# Substitutions in a nanobody modelled against Hexamita inflata NADPH oxidoreductase

A tyrosine that offers its backbone for hydrogen bonding marks this site on NADPH oxidoreductase from Hexamita inflata. It lies in a β-strand, with helices and loops forming the rest of the surface, and the binder is a nanobody (VHH). Every structure and outcome here is a computational prediction, with no experimental confirmation.

Target sequence: MKTIIVLFHPAPDKSHRNALIQSHLQQLHNITYHIISQQPFDPIYEQTLLKQFDRIIFQYPLYNYNIPGIGKLYLDAVLDKKLFRNKWLRIIITTGQPRMFYKTKLIQTVFKSWECVSELCGFVFEDPFVLFGLQKESKIIELKKILKR

Starting nanobody: QVQLVESGGGLVQAGDSLRLSCAASGRTSSINFMAWFRQAPGKEREFVAAIRWSDGSTYYADSVRGRFTISKDNAKNTVNLRMNSLKSEDTAIYYCAATNLIITSTEDFGGLFRYWGQGTQVTVSS

The predicted pose of the binder on its target:
Amino acid sequence: MKTIIVLFHPAPDKSHRNALIQSHLQQLHNITYHIISQQPFDPIYEQTLLKQFDRIIFQYPLYNYNIPGIGKLYLDAVLDKKLFRNKWLRIIITTGQPRMFYKTKLIQTVFKSWECVSELCGFVFEDPFVLFGLQKESKIIELKKILKR
Amino acid sequence: QVQLVESGGGLVQAGDSLRLSCAASGRTSSINFMAWFRQAPGKEREFVAAIRWSDGSTYYADSVRGRFTISKDNAKNTVNLRMNSLKSEDTAIYYCAATNLIITSTEDFGGLFRYWGQGTQVTVSS
Repeated sequence: MKTIIVLFHPAPDKSHRNALIQSHLQQLHNITYHIISQQPFDPIYEQTLLKQFDRIIFQYPLYNYNIPGIGKLYLDAVLDKKLFRNKWLRIIITTGQPRMFYKTKLIQTVFKSWECVSELCGFVFEDPFVLFGLQKESKIIELKKILKR
Repeated sequence: QVQLVESGGGLVQAGDSLRLSCAASGRTSSINFMAWFRQAPGKEREFVAAIRWSDGSTYYADSVRGRFTISKDNAKNTVNLRMNSLKSEDTAIYYCAATNLIITSTEDFGGLFRYWGQGTQVTVSS
């Protein structure tokens, strides 16, 4: 399954957890990484690029229970209700703090929001992946096995 | 935000060598791959060679493997294509291309390159 991972990070050099995930996943034969760290980006180019893939993954650090601002700008400009029918969608979220610092209901609200986006755009929504602070490479290896197909 | 300028094309005889150069300018720090593509008259554009900027790994189309060498000069932000043992079928417009994508497979490579030069003509007469 031809897959693109769009990583949203305003300061990529400061994202140890996202860099770790990238180092593992970019080894996979079917994975393309696309890093969005600043504006401007061209929405037409981005749409044309994303249409070439069967699976789209949005990866980002969780900022205030939400996507970073650059990611929101990207999604608002690039996602279109008609362009992504029958494509697969997954999200990869990292957190700075360990799991116990996050309310389950609020994490689930993030997932539910993405389910709604997926339905509007015609995506097949895959299970979200979260790497919490202090979690190790064993969680990433599990994800790597899932994405290898 | 990245500009690419090719140089070094020309008319040569079969068996000759040529060296193409491509200079990148603008926001070059985000470039992950640079490549050469070519398009012969009446044919689709095809991949020739690529180099990963981070580690210098090289990739070649089967039609040029062993005859062409891609190399980079980090200090000048340039990529070079040395073409040896040129054949008439190597006649084409050669395009320099660049991408900021991180790619691990060369299949369908051409669709993943965002920035393109204007091309330089290489003509190989027999």

Numbering is sequential along each chain and follows no antibody scheme. At the start, the binder's CDR3 meets the strand around target Y33 and reaches target K2, Q26 and the stretch from Y45 to F53. Each variant is made from, and compared with, the incumbent, meaning the best design so far.

(1) L101P+S105N lowers predicted affinity. Both positions are in CDR3: binder L101 rests against target T32, H34 and L49, while binder S105 grazes target H29. The variant cannot be placed reliably. Proline may remove nonpolar packing and constrain the backbone, but the two substitutions are not separated here.

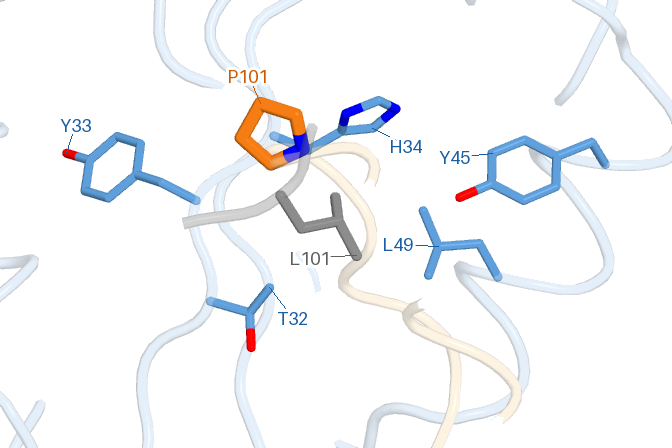
L101P is overlaid on the incumbent's pose near target T32, Y33, H34, Y45 and L49, with the old side chain gray, the new one orange and target residues blue. These views use one predicted model apiece and draw its polar contacts as dashes; the text goes by what most predictions agree on, which may be fewer bonds.

(2) R114D is predicted to be strongly unfavorable for binding. The CDR3 arginine lies against target Y45, and no dependable pose emerges with aspartate. The shorter side chain probably cannot cover the ring, and its charge may be repelled by nearby target D42.

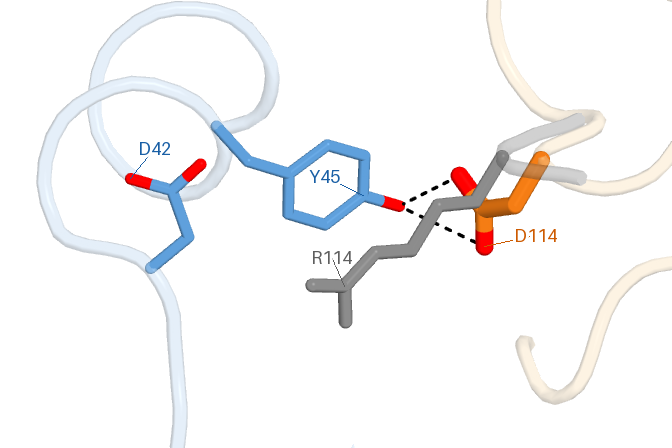
R114D is shown with target D42 and Y45.

(3) For F33H+I102Y, the model expects binding to rise, and this variant becomes the incumbent. Binder position 33, in CDR1, has no persistent target contact before or after. In CDR3, Y102 keeps the backbone hydrogen bond to target Y33 and the packing against target Q26, but no longer packs against Y33. A flat ring may suit the glutamine, although either substitution could supply the gain.

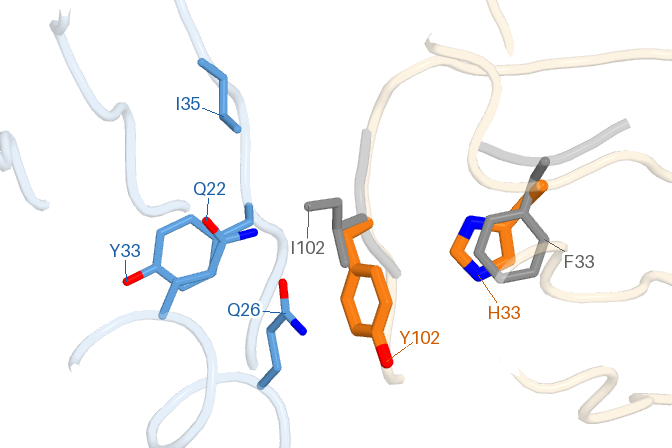
I102Y and F33H are shown with target Q22, Q26, Y33 and I35.

(4) D108P leaves predicted affinity about level and is not retained. CDR3 loses its salt bridge to target K2, while binder F109 gains contact with target Q52. Either the new packing compensates or the salt bridge contributes little.

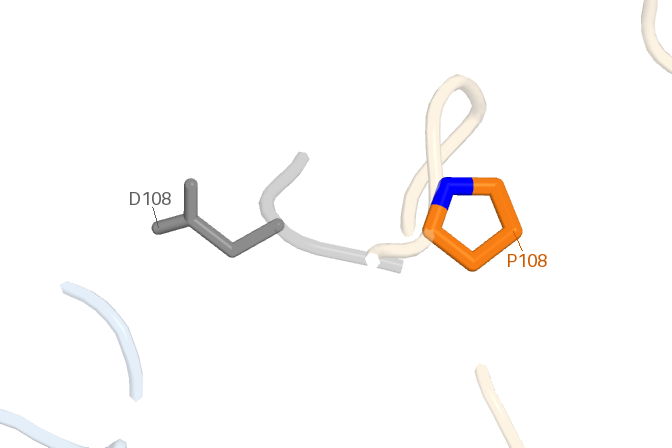
D108P is shown with the earlier binder overlaid on the new pose and no target residue close enough to draw.

(5) R27N+G111E has an unfavorable computed effect on binding. In CDR1, the shorter asparagine loses the arginine's hydrogen bond to target Q39. In CDR3, the backbone hydrogen bond from G111 to target Q52 gives way to a marginal contact. Either loss could account for the decline.

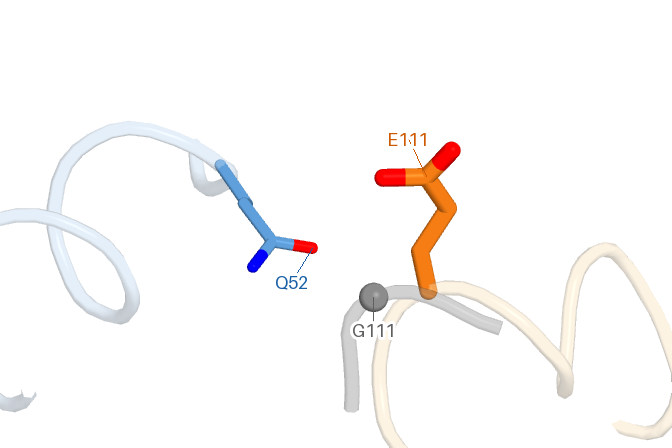
G111E is shown with target Q52.

(6) For R27W+S105Q, the model expects binding to fall. Binder W27 lies against target Q39 in place of the hydrogen bond, and binder Q105 contacts target N30 where serine only grazed target H29. The added packing may be a poor exchange for a polar bond, though neither substitution is tested alone.

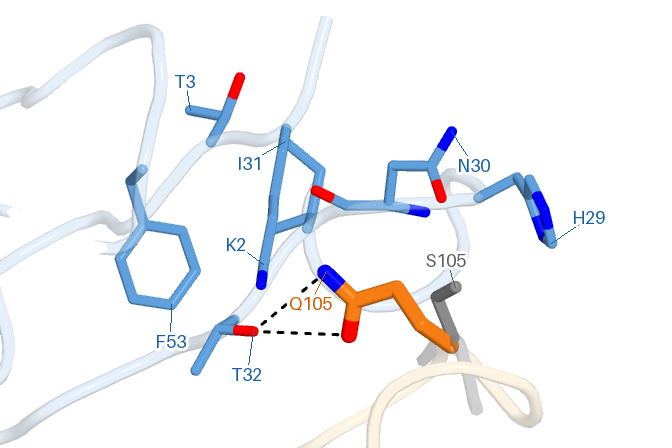
S105Q is shown with target K2, T3, H29, N30, I31, T32 and F53.

(7) N100D raises predicted affinity and is carried forward. Neither asparagine nor aspartate at this CDR3 position touches the target consistently, so direct contacts do not explain the gain.

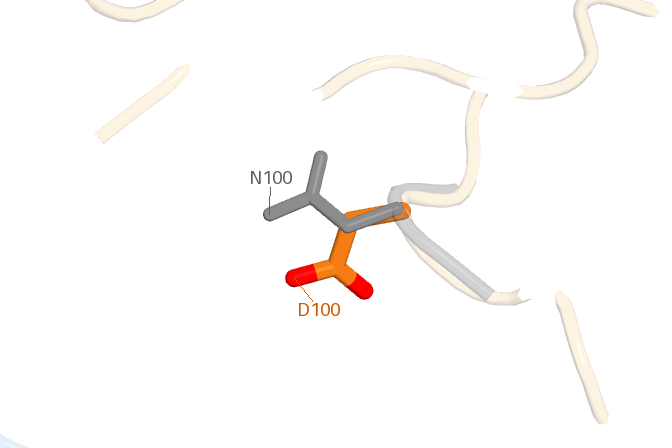
N100D is shown with no target residue close enough to draw.

(8) T104Y+L112Q is computed to be highly unfavorable for binding. In the incumbent's CDR3, T104 sits against target Q26 and I31 and hydrogen-bonds to the backbone of target L28, N30 and I31. Binder L112 covers target F53. The variant has no reliable pose. Tyrosine is probably too large for the threonine's niche, and glutamine may be too polar a partner for the phenylalanine.

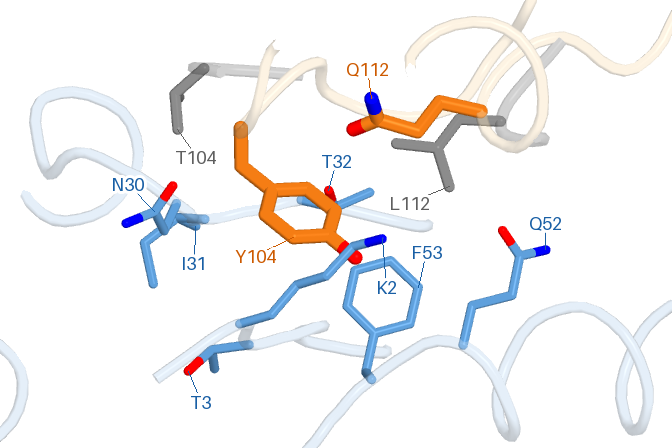
T104Y and L112Q are overlaid on the incumbent's pose near target K2, T3, N30, I31, T32, Q52 and F53.

(9) For L101W+T104I, the model expects binding to fall sharply, and it cannot position the binder with confidence. Tryptophan adds bulk where leucine fits against target T32, H34 and L49. Isoleucine keeps threonine's branched shape but lacks the hydroxyl that bonds to the target backbone. Either change could be disruptive.

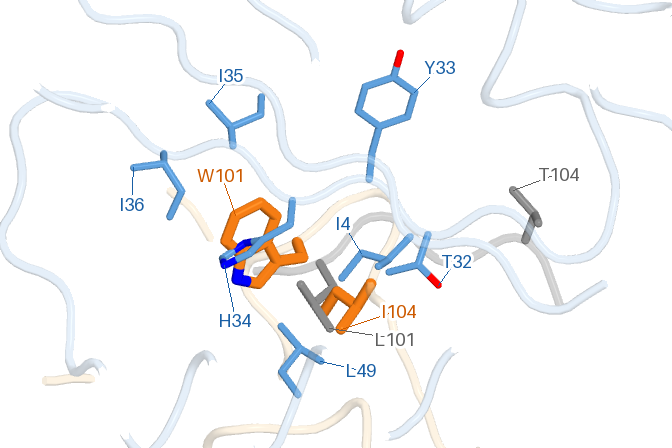
T104I and L101W are overlaid on the incumbent's pose near target I4, T32, Y33, H34, I35, I36 and L49.

(10) S105N+R114E lowers predicted affinity greatly. In the incumbent, binder S105 touches and hydrogen-bonds to target N30, and binder R114 lies against target Y45. The variant's placement is uncertain. The resemblance to variant 2 suggests that an acid at 114 is the main liability, even with a longer side chain.

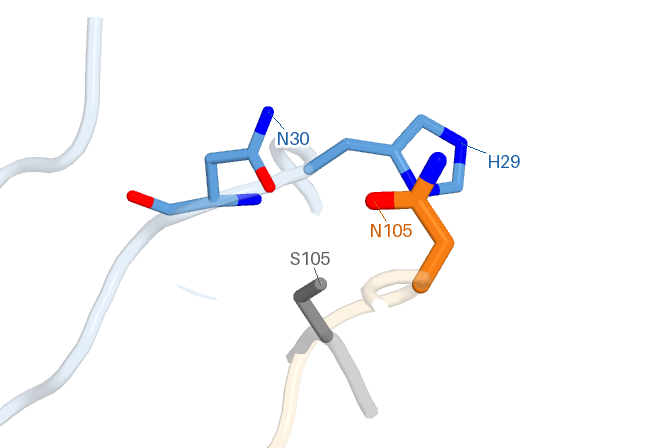
S105N is overlaid on the incumbent's pose near target H29 and N30.

(11) Y102T has a strongly unfavorable predicted effect on binding. Threonine keeps the backbone bond to target Y33 and packs against both target Q26 and Y33. However, binder T104 loses its bond to the target N30 backbone, along with its packing and backbone-to-backbone bond with target I31. The tyrosine may therefore help to hold the neighboring part of CDR3 in place.

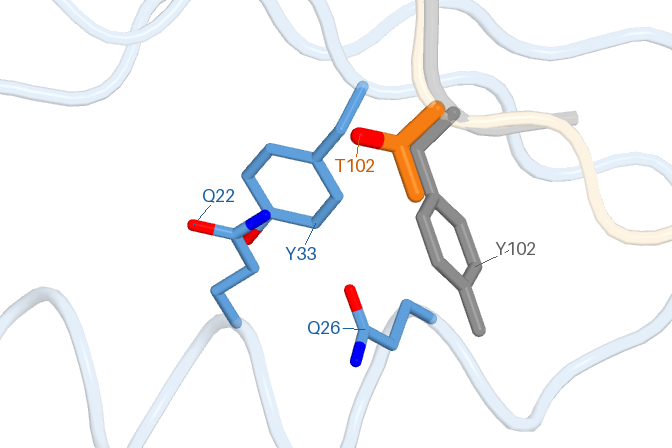
Y102T is shown with target Q22, Q26 and Y33.

(12) For Y102I+R114D, the model expects binding to fall steeply. The binder gives up the ring beside target Q26 and the arginine on target Y45, and no trustworthy pose results. R114D alone causes a large decline in variant 2, so this pair says little about isoleucine at 102.

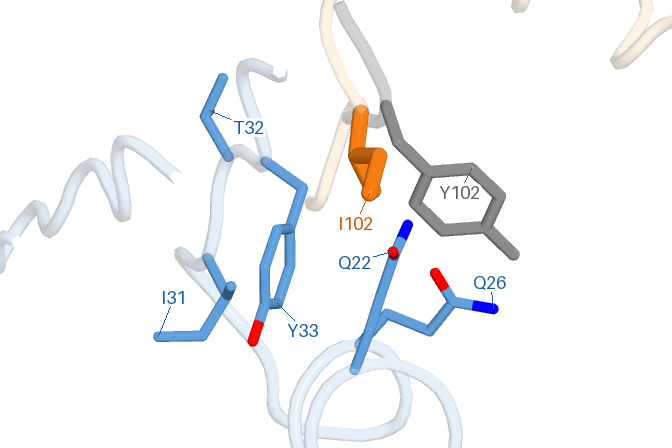
Y102I is overlaid on the incumbent's pose near target Q22, Q26, I31, T32 and Y33.

(13) L101W sends predicted affinity far down. As in variant 9, the binder has no settled placement, but here the tryptophan alone is responsible. The surface formed by target T32, H34 and L49 seems to accommodate leucine but not a large, rigid indole.

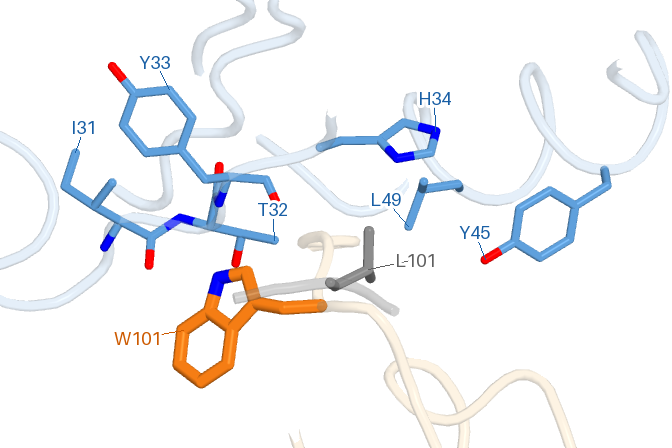
L101W is overlaid on the incumbent's pose near target I31, T32, Y33, H34, Y45 and L49.

(14) Y102E+D108E is predicted to be very unfavorable for binding. In the incumbent, binder Y102 engages target Q26 and Y33, whereas binder D108 only brushes target K2. The variant yields no reliable complex. Since position 108 tolerates proline and position 102 is sensitive to threonine, replacing the ring with a charge is the likelier cause.

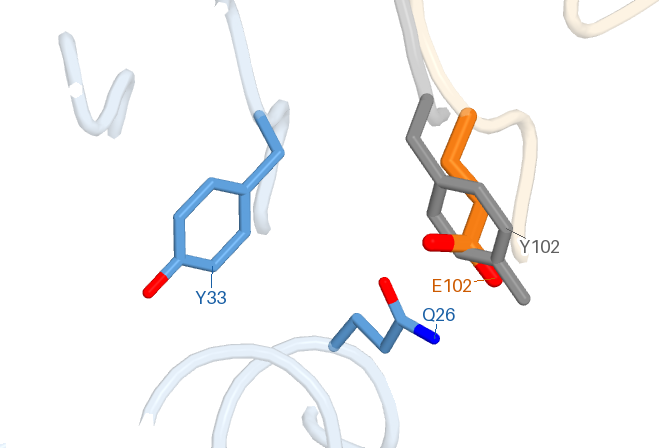
Y102E is overlaid on the incumbent's pose near target Q26 and Y33.

(15) For N32Q+S105N, the model expects binding to rise, and both substitutions enter the incumbent. Binder position 32, in CDR1, makes no lasting contact in either form. Binder N105 trades serine's contacts with target N30 for a backbone-to-backbone hydrogen bond with target H29. Binder T104 also gains packing against H29 and a bond to its backbone, and binder D108 settles against target K2. Closer seating of CDR3 may explain the gain, although N32Q could contribute. The result suggests that the declines in variants 1 and 10 stem from L101P and R114E.

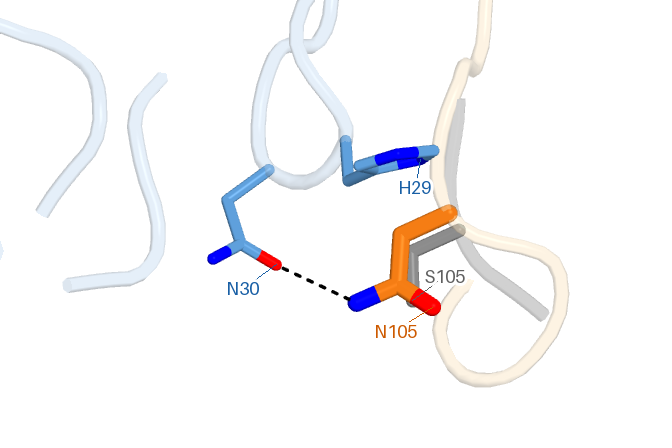
S105N is shown with target H29 and N30.

(16) Y102I+N105S, which restores two starting residues, lowers predicted affinity. Binder I102 keeps the backbone bond to target Y33 and packs against target Q26 and Y33, but binder S105 only skims target H29 and N30. Binder T104 loses its packing against target Q26 and I31 and its backbone pairing with I31. As in variant 11, removing the tyrosine coincides with a looser T104, though the serine may share responsibility.

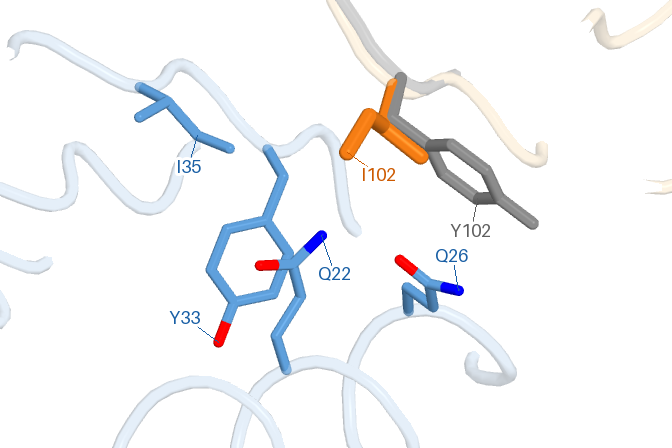
Y102I is shown with target Q22, Q26, Y33 and I35.

(17) R27Y+N105K has a strongly unfavorable modelled effect on binding. Binder Y27 rests on target Q39, which the arginine scarcely reaches in this incumbent, and binder K105 leans on target H29 without the backbone bond. Binder Y102 gains contact with target Y33, but binder T104 loses its packing against target Q26 and H29 and its backbone pairing with target I31. The new side-chain contacts apparently fail to offset these losses, though the individual effects are unresolved.

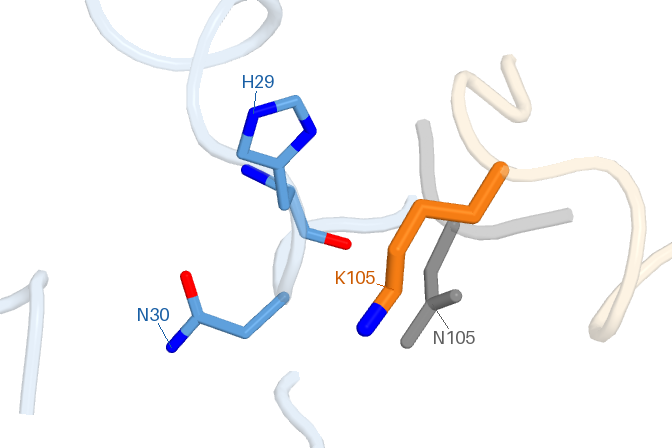
N105K is shown with target H29 and N30.

The best design is variant 15, which carries N32Q+F33H+N100D+I102Y+S105N. It is predicted to bind far better than the starting nanobody, and its interface is modelled with moderate confidence.

Final nanobody: QVQLVESGGGLVQAGDSLRLSCAASGRTSSIQHMAWFRQAPGKEREFVAAIRWSDGSTYYADSVRGRFTISKDNAKNTVNLRMNSLKSEDTAIYYCAATDLYITNTEDFGGLFRYWGQGTQVTVSS

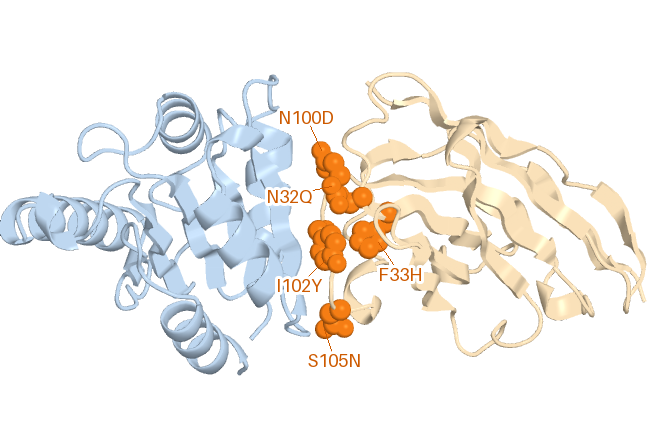
The final complex is shown with the target pale blue, the binder pale orange and side chains that differ from the start as orange spheres.

The predictions favor a CDR3 that hydrogen-bonds to the target backbone between L28 and Y33. In the binder, this goes with a medium-sized aliphatic leucine at 101, an aromatic tyrosine at 102, a small, hydroxyl-bearing threonine at 104 and asparagine at 105. Further along, they favor arginine at 114 against target Y45, leucine at 112 against target F53 and glycine at 111 beside target Q52. The evidence for 104, 105, 111 and 112 comes only from paired substitutions. Aspartate at binder position 100 helps without steady contact, while the salt bridge from 108 appears replaceable.

The changes to avoid, on these predictions, are acids at 114, tryptophan and probably proline at 101, and smaller residues in place of the tyrosine at 102. Bulky or nonpolar replacements at 104 are also suspect, as are larger side chains at 27 and 105 that gain packing at the expense of hydrogen bonds.